The target was the THUMP domain of Pasteurella multocida ribosomal RNA large subunit methyltransferase K/L: TQYRVLLWTRLASRILLPIVTCKVYSDLDLYSAVVGQNWLDYFDEKAHFMVDFNGTNREIRHTQFGAMRVKDGIVDYFERVGKPRPNVDKSQPDIRIHAYLNREELVISLDL

The starting binder was a nanobody: EVKLVESGGGLVQPGGSLRLSCAASGFTFRDYSMAWYRQTPGKQRDLVADIINPDNTYYGDSVKGRFTISRDNTKNTVYLQMNSLKPEDTAVYYCTAKKVLPRNPSERRRSWGQGTQVTVSS

Predicted complex (target, then binder):
């Protein structure tokens, strides 16, 4: 299983661990997929994170907008589980979240 | 201008039921996540339940299976059905609203009602 993930991500010059795979037909679909993921399995609220969102489709037409929805979902997850909100930090992040959207297929991964 | 008015609180015996309602105005109701929080004196507000739509709900561990959140977008109202009540459920219950898909920092703020007291006691 781990070898399959590593082979997939080597073409992007990075080692990425896919953690969300879903279809995105709307802004709500994107947000819902993210807030429903158990982010505490990967990092806690003390970590600084950033989101790198690549690709667009008919509904998510700007990468900055896609990135914002992923950030919102992660932050809202922490609120739901009663934890402080983690800080977004593009300059020196502890955790880099990569999202790739191709048509309706979305993969969100951690950069290892 | 966001206005959230809770009702339905009261005194109930252990094992009993209550239904809380929250009437909302001043915003486009369907665009908002609605939630119930509760607070006992000296403690933090805890999330009880959260609803975006019937297919996207969340419950705190201590109430899962006993409480049901629902909303009626035609009446701009959110409900909390509380069954099998325990003394530990005694708290002030707050209705809250937060935009699901905010576009700026001002839209990320959670709005709070005034609260309604629920007391579970013999």
């Amino acid at each position: 299983t781990q070898y399959r993930v590593l082979l997939w991500t080597r073409l992007a010059s990075r080692i990425l661990l896919p953690i969300v795979t879903c279809k995105v037909y709307s802004d709500l679909d994107l947000y819902s997929a993210v807030v429903g993921q158990n982010w505490l399995d990967y990092f806690d609220e003390k970590a600084h994170f950033m989101v790198d969102f690549n690709g667009t489709n008919r509904e998510i037409r700007h990468t900055q907008f896609g990135a914002m929805r992923v950030k919102d979902g992660i932050v809202d997850y922490f609120e739901r589980v009663g934890k402080p909100r983690p800080n977004v930090d593009k300059s020196q992040p502890d955790i880099r979240i990569h999202a790739y959207l191709n048509r309706e297929e979305l993969v969100i991964s951690l950069d290892l | 201008e966001v206005k959230l008015v809770e009702s339905g609180g009261g005194l109930v015996q252990p094992g009993g039921s209550l239904r809380l309602s929250c009437a909302a105005s001043g915003f486009t109701f369907r665009d908002y996540s609605m939630a119930w929080y509760r607070q006992t004196p000296g403690k933090q507000r805890d999330l009880v339940a959260d609803i975006i739509n019937p297919d996207n709900t969340y419950y705190g561990d201590s109430v899962k299976g006993r409480f049901t959140i629902s909303r009626d977008n035609t009446k701009n109202t959110v409900y909390l059905q509380m069954n099998s009540l325990k003394p530990e459920d005694t708290a002030v219950y707050y209705c809250t609203a937060k935009k699901v898909l905010p576009r700026n920092p001002s839209e990320r703020r959670r709005s709070w009602g005034q609260g309604t007291q629920v007391t579970v006691s013999s």

The site was a helical surface. Binder CDR2 lay against target Tyr31, Ser32 and Arg80, while CDR3 reached target Leu28, Arg69 and the acidic Asp72, Asp76 and Glu79. Numbering is sequential along each chain and follows no antibody scheme. All structures and effects on binding were computational judgments, not measurements. Each candidate was built from and compared with the template, the best design so far.

Ser33Leu with Asn53Thr was predicted to be roughly binding-neutral. Binder Leu33 grazed target Tyr31 where serine had made no lasting contact, while binder position 53 lost its faint touch on target Leu28. One marginal contact replaced another, and the starting design remained the template.

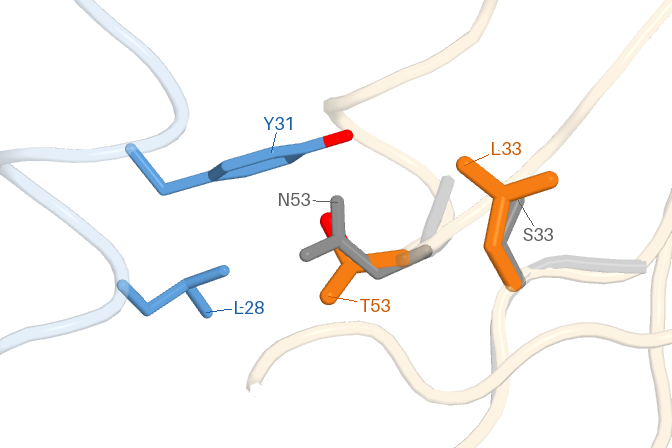
Ser33Leu and Asn53Thr near target Leu28 and Tyr31, with old side chains gray, new ones orange and target residues blue. These views use one predicted model apiece and draw its polar contacts as dashes; the text follows the consensus of the predictions, so the two can differ.

Bearing Asp50His and Pro102Arg, the binder was predicted to bind more strongly. Binder His50 rested against target Arg80 in place of a salt bridge. Binder Arg102 kept the backbone hydrogen bond to target Arg69 and added salt bridges to Asp72 and Asp76, while binder Arg108 let go of Asp72. Charge pairing plausibly helped, though neither mutation was tested alone. Both entered the template.

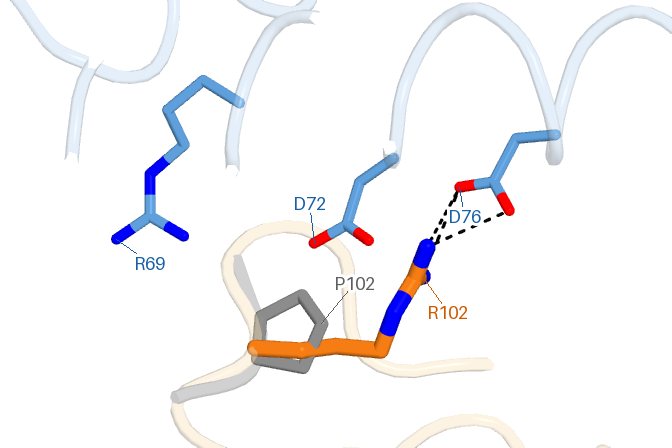
Pro102Arg beside target Arg69, Asp72 and Asp76.

The complex with Ser33Leu, His50Asp and Arg102Pro was modelled as looser than the template's. Binder Asp50 regained its salt bridge to target Arg80, but proline could not pair with target Asp72 or Asp76. Binder Arg108's return to Asp72 apparently did not compensate, and binder Leu33 again only brushed target Tyr31.

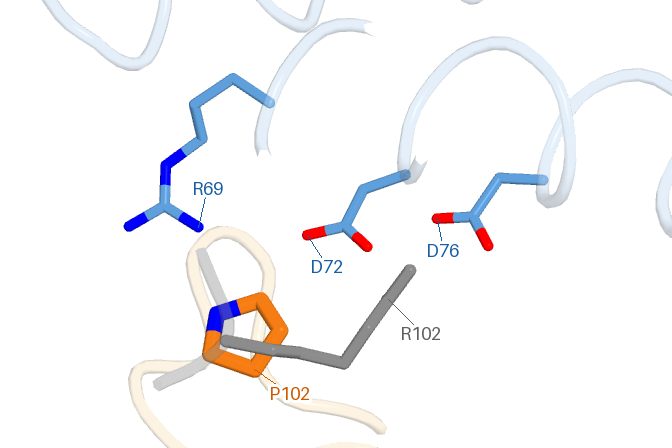
Arg102Pro with target Arg69, Asp72 and Asp76.

Introducing Val100Ala and Arg102Pro sharply lowered predicted binding. The salt bridges from binder position 102 disappeared and the pose shifted: binder Ala100 met target Leu28 instead of Tyr31, and binder Tyr58 left target Arg80. Changing both loop positions may have unsettled CDR3 in this background.

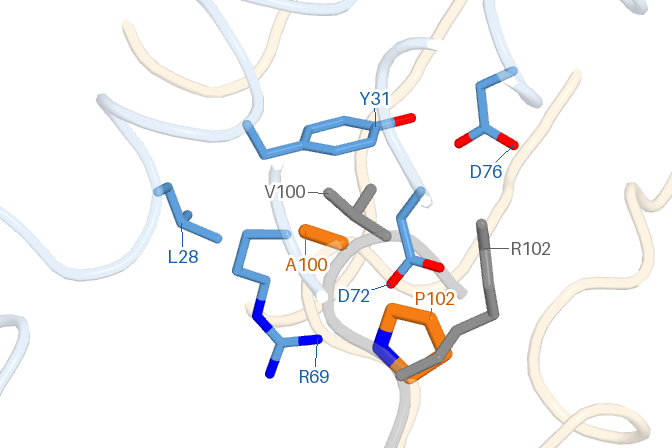
Val100Ala and Arg102Pro among target Leu28, Tyr31, Arg69, Asp72 and Asp76.

With Thr28Ile, His50Asp and Arg102Pro, the binder's computed grip loosened. Binder position 28 made no stable contact as either residue. The reversions again restored the salt bridge to target Arg80 and removed binder Arg102's pairing with the acidic patch, making them the likelier cause.

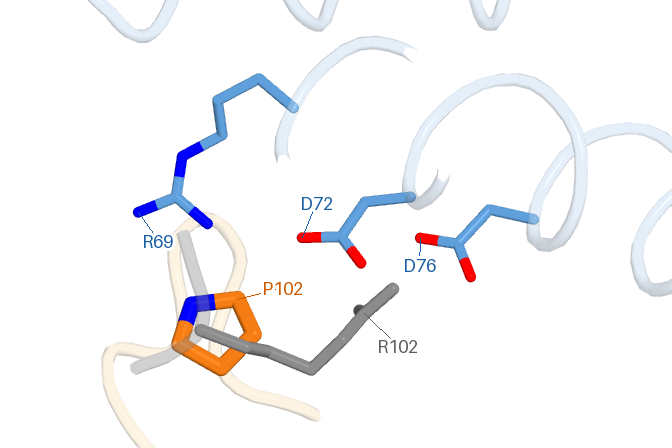
Arg102Pro near target Arg69, Asp72 and Asp76.

Asn53Thr with Val100Ala was about neutral for predicted binding and was not kept. Binder Thr53 skimmed target Leu28 and Ser32, and binder Ala100 still lay against target Tyr31, suggesting that valine's extra bulk was dispensable here. Binder Ile52 also reached target Val35.

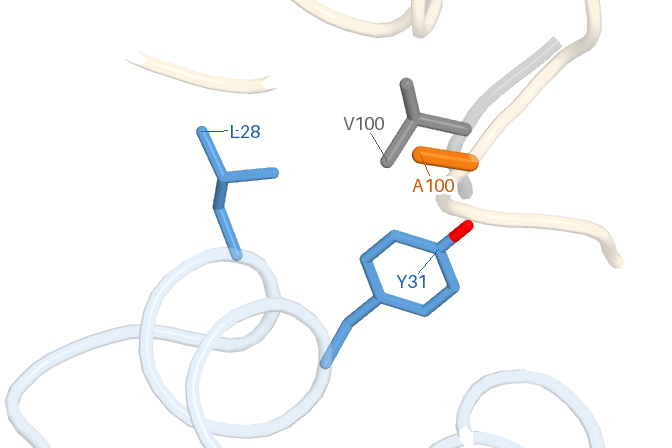
Val100Ala beside target Leu28 and Tyr31.

Carrying Asn56Ser, Arg102Asn and Arg110His, the binder was expected to bind far less strongly. In the template, binder Arg102 and Arg110 had paired with target Asp72, Asp76 and Glu79, while binder Asn56 grazed target Ser32. Losing positive charge may have mattered, but no reliable pose emerged to show new contacts.

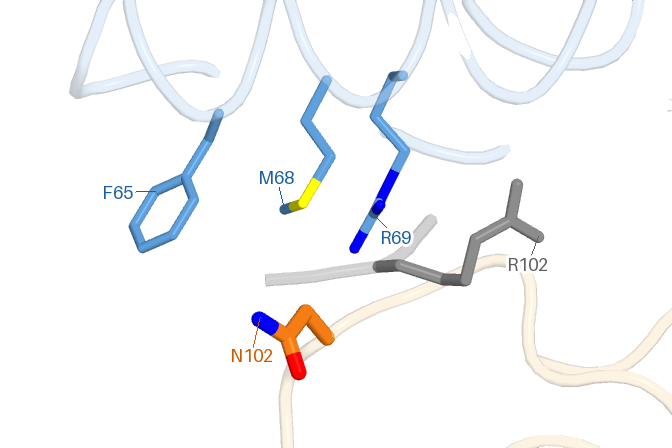
Arg102Asn with target Phe65, Met68 and Arg69, the template overlaid on the candidate's pose.

The complex bearing Val100Ile and Arg102Met was predicted to be much looser. Binder Ile100 stayed on target Tyr31. Binder Met102 preserved the backbone bond to target Arg69 and the packing against Asp72, but could form no salt bridges. A long side chain there seemingly needed its charge, although the bulkier isoleucine could also have contributed.

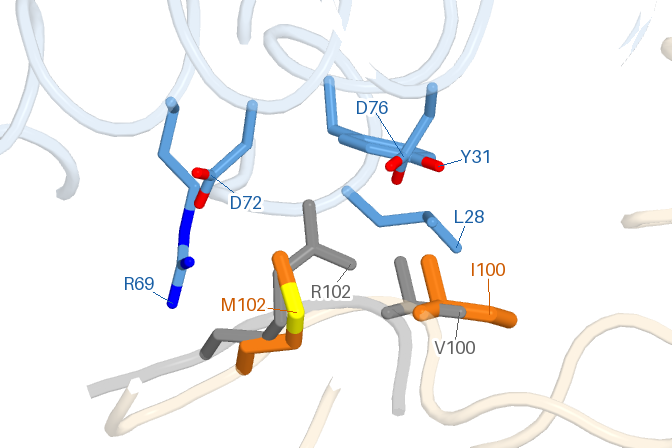
Val100Ile and Arg102Met among target Leu28, Tyr31, Arg69, Asp72 and Asp76.

Introducing His50Asp, Tyr58Ile and Arg102Pro greatly reduced computed binding. Binder Asp50 and Ile58 both touched target Arg80, and binder Arg102's salt bridges were gone. The drop exceeded those seen earlier with the same reversions, suggesting that a flat aromatic ring suited the target's arginine better than a branched side chain.

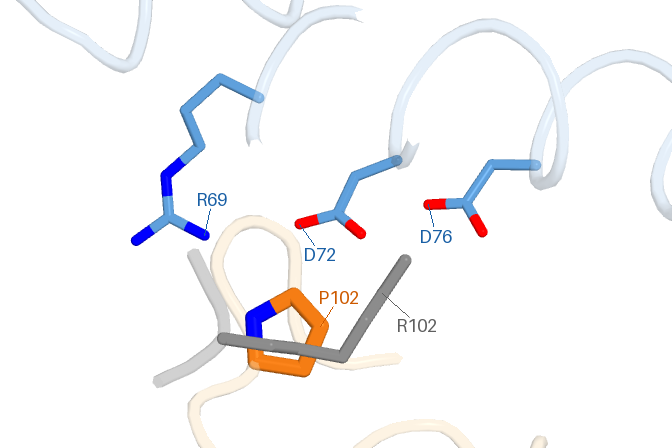
Arg102Pro alongside target Arg69, Asp72 and Asp76.

The modelled grip of the Ile52Phe, Asn56Gln and Val100Trp candidate loosened severely. Binder Ile52 and Val100 had both rested on target Tyr31, with binder Asn56 near target Ser32. Larger replacements may have crowded this area, but the pose was too uncertain to confirm it.

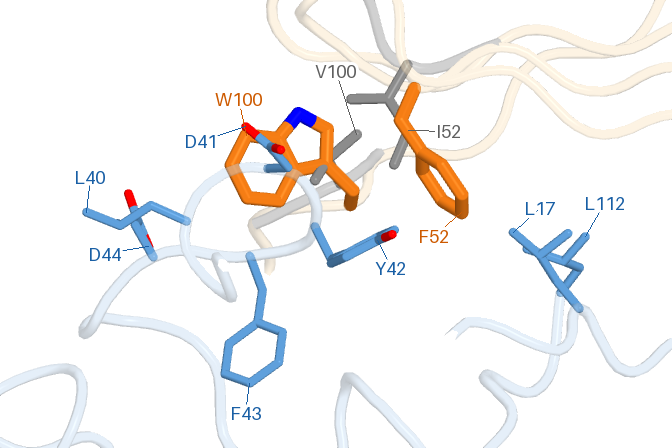
Ile52Phe and Val100Trp with target Leu17, Leu40 through Asp44 and Leu112, the template overlaid on the candidate's pose.

His50Glu, Tyr58Lys and Arg108Gln together were a predicted loss for binding. Binder Glu50 formed a salt bridge with target Arg80, but binder Lys58 replaced the ring beside that arginine with a like charge. Binder position 108 left target Arg85, and binder Arg102 lost its bridge to target Asp76. No single cause was isolated.

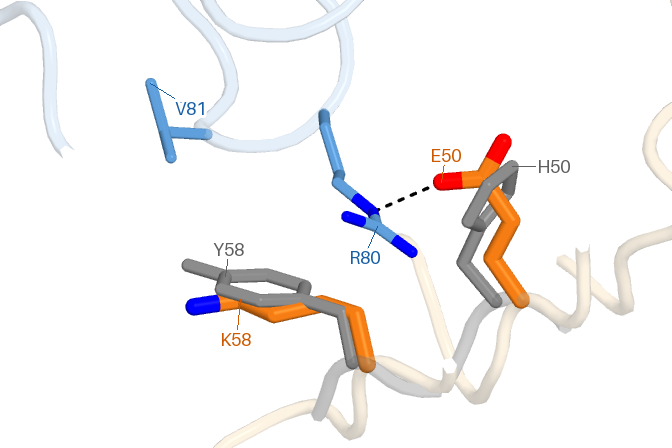
His50Glu and Tyr58Lys beside target Arg80 and Val81.

Bearing His50Asp, Arg102Pro and Asn104Gly, the binder was computed to bind less strongly. Neither residue at binder position 104 held a target contact. As before, recovering the salt bridge from binder Asp50 to target Arg80 apparently failed to offset the loss of those from binder Arg102.

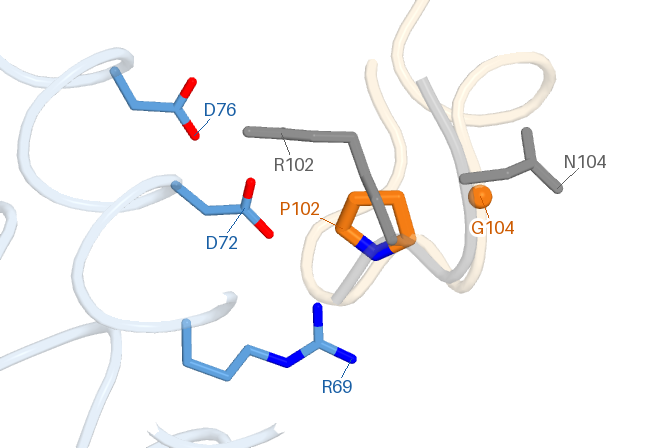
Arg102Pro and Asn104Gly with target Arg69, Asp72 and Asp76.

The complex with Lys98Asn and Leu101Gln was modelled as far looser. Binder position 98 traded salt bridges with target Asp76 and Glu79 for a faint touch on Asp76. Binder Gln101 kept leucine's contact with target Asp27 but not with Arg69. Lost charge pairing, lost packing or both could have been responsible.

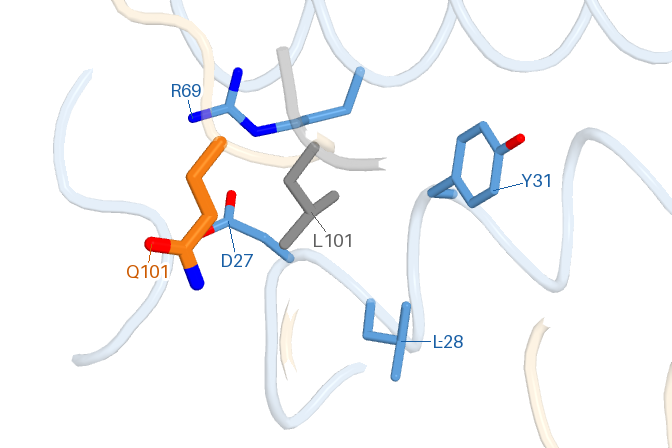
Leu101Gln among target Asp27, Leu28, Tyr31 and Arg69.

Introducing His50Asp, Asn53Thr and Val100Ala slightly raised predicted binding. Binder Asp50 recovered its salt bridge to target Arg80, binder Thr53 settled against target Leu28, and binder Ala100 stayed on target Tyr31. Since the latter two mutations had been neutral together, aspartate probably supplied the edge in this setting. All three joined the template.

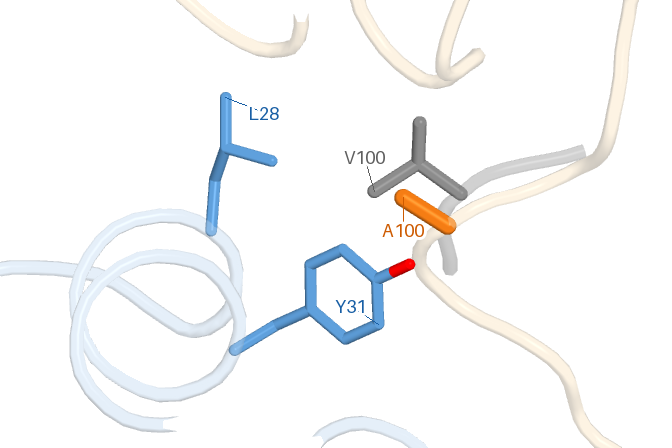
Val100Ala near target Leu28 and Tyr31.

With Lys99Asn and Arg102Pro, the predicted grip tightened slightly. Binder position 99 had no lasting contact before or after. Binder Pro102 kept the backbone bond to target Arg69, and binder Arg108 now paired with target Asp72 and Asp76, perhaps covering for Arg102. The contacts did not fully explain why proline fared better here than earlier. Both mutations were carried forward.

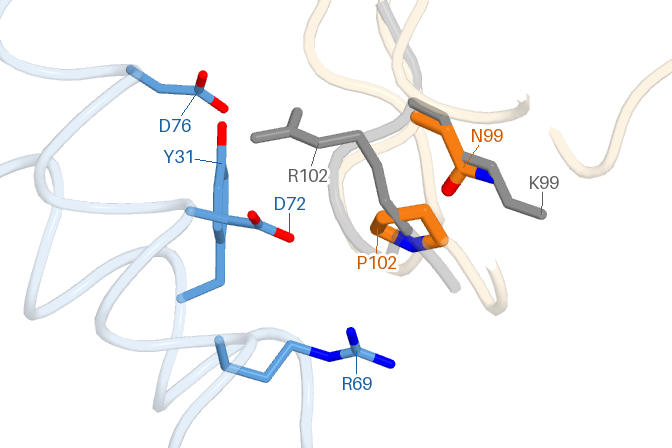
Lys99Asn and Arg102Pro with target Tyr31, Arg69, Asp72 and Asp76.

Tyr58Phe, Lys98Leu and Arg108His together were computed to be about binding-neutral. Binder Phe58 kept a ring on target Arg80. Binder Leu98 only grazed target Tyr31 and Asp76, while binder His108 lay against target Asp72 and hydrogen-bonded to Asp76. Why losing the salt bridges from both positions cost so little was unclear. The template stood.

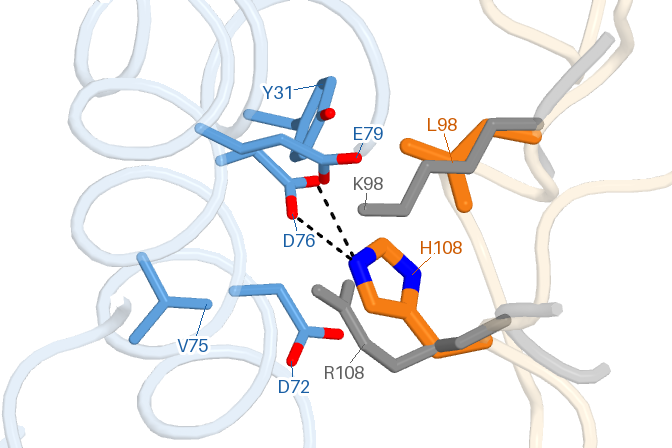
Lys98Leu and Arg108His among target Tyr31, Asp72, Val75, Asp76 and Glu79.

The best design overall was the template produced by Lys99Asn and Arg102Pro: EVKLVESGGGLVQPGGSLRLSCAASGFTFRDYSMAWYRQTPGKQRDLVADIITPDNTYYGDSVKGRFTISRDNTKNTVYLQMNSLKPEDTAVYYCTAKNALPRNPSERRRSWGQGTQVTVSS

It was predicted to bind far better than the start, with a confidently modelled interface. Because binder positions 50 and 102 had reverted, it differed only by Asn53Thr, Lys99Asn and Val100Ala, none of which was tested alone.

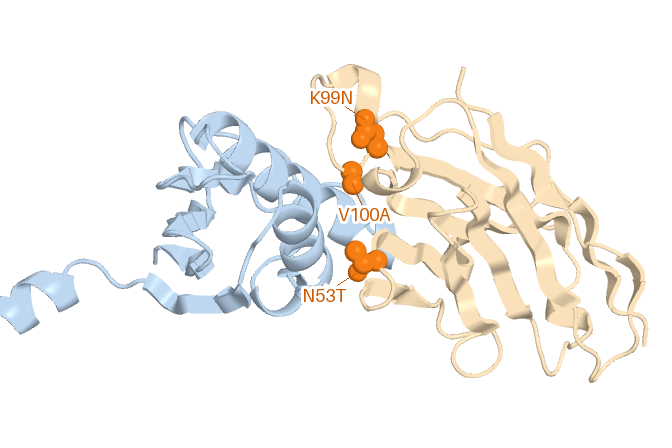
The whole final complex, with the target pale blue, the binder pale orange and side chains that differ from the start as orange spheres.

The predictions favored a binder that surrounded target Arg80 with a hydrophobic Leu47, an acidic Asp50, a hydrogen-bonding Asn56 and an aromatic ring at position 58. Against target Tyr31 they favored the binder's aliphatic Ile52 and a small alanine or valine at 100, with binder Leu101 covering target Asp27, Leu28 and Arg69.

The target's acidic Asp72, Asp76 and Glu79 were best met by positive side chains, finally binder Lys98, Arg108 and Arg110, although the first two could be replaced in one combination. Binder position 102 offered its backbone to target Arg69, with arginine favored in most backgrounds and proline in the final one. Since mutations came in groups, the warnings were tentative: the predictions disfavored large aromatics at binder positions 52 and 100, nonaromatic residues at 58, methionine or asparagine at 102, and neutral polar residues at 98 and 101 together.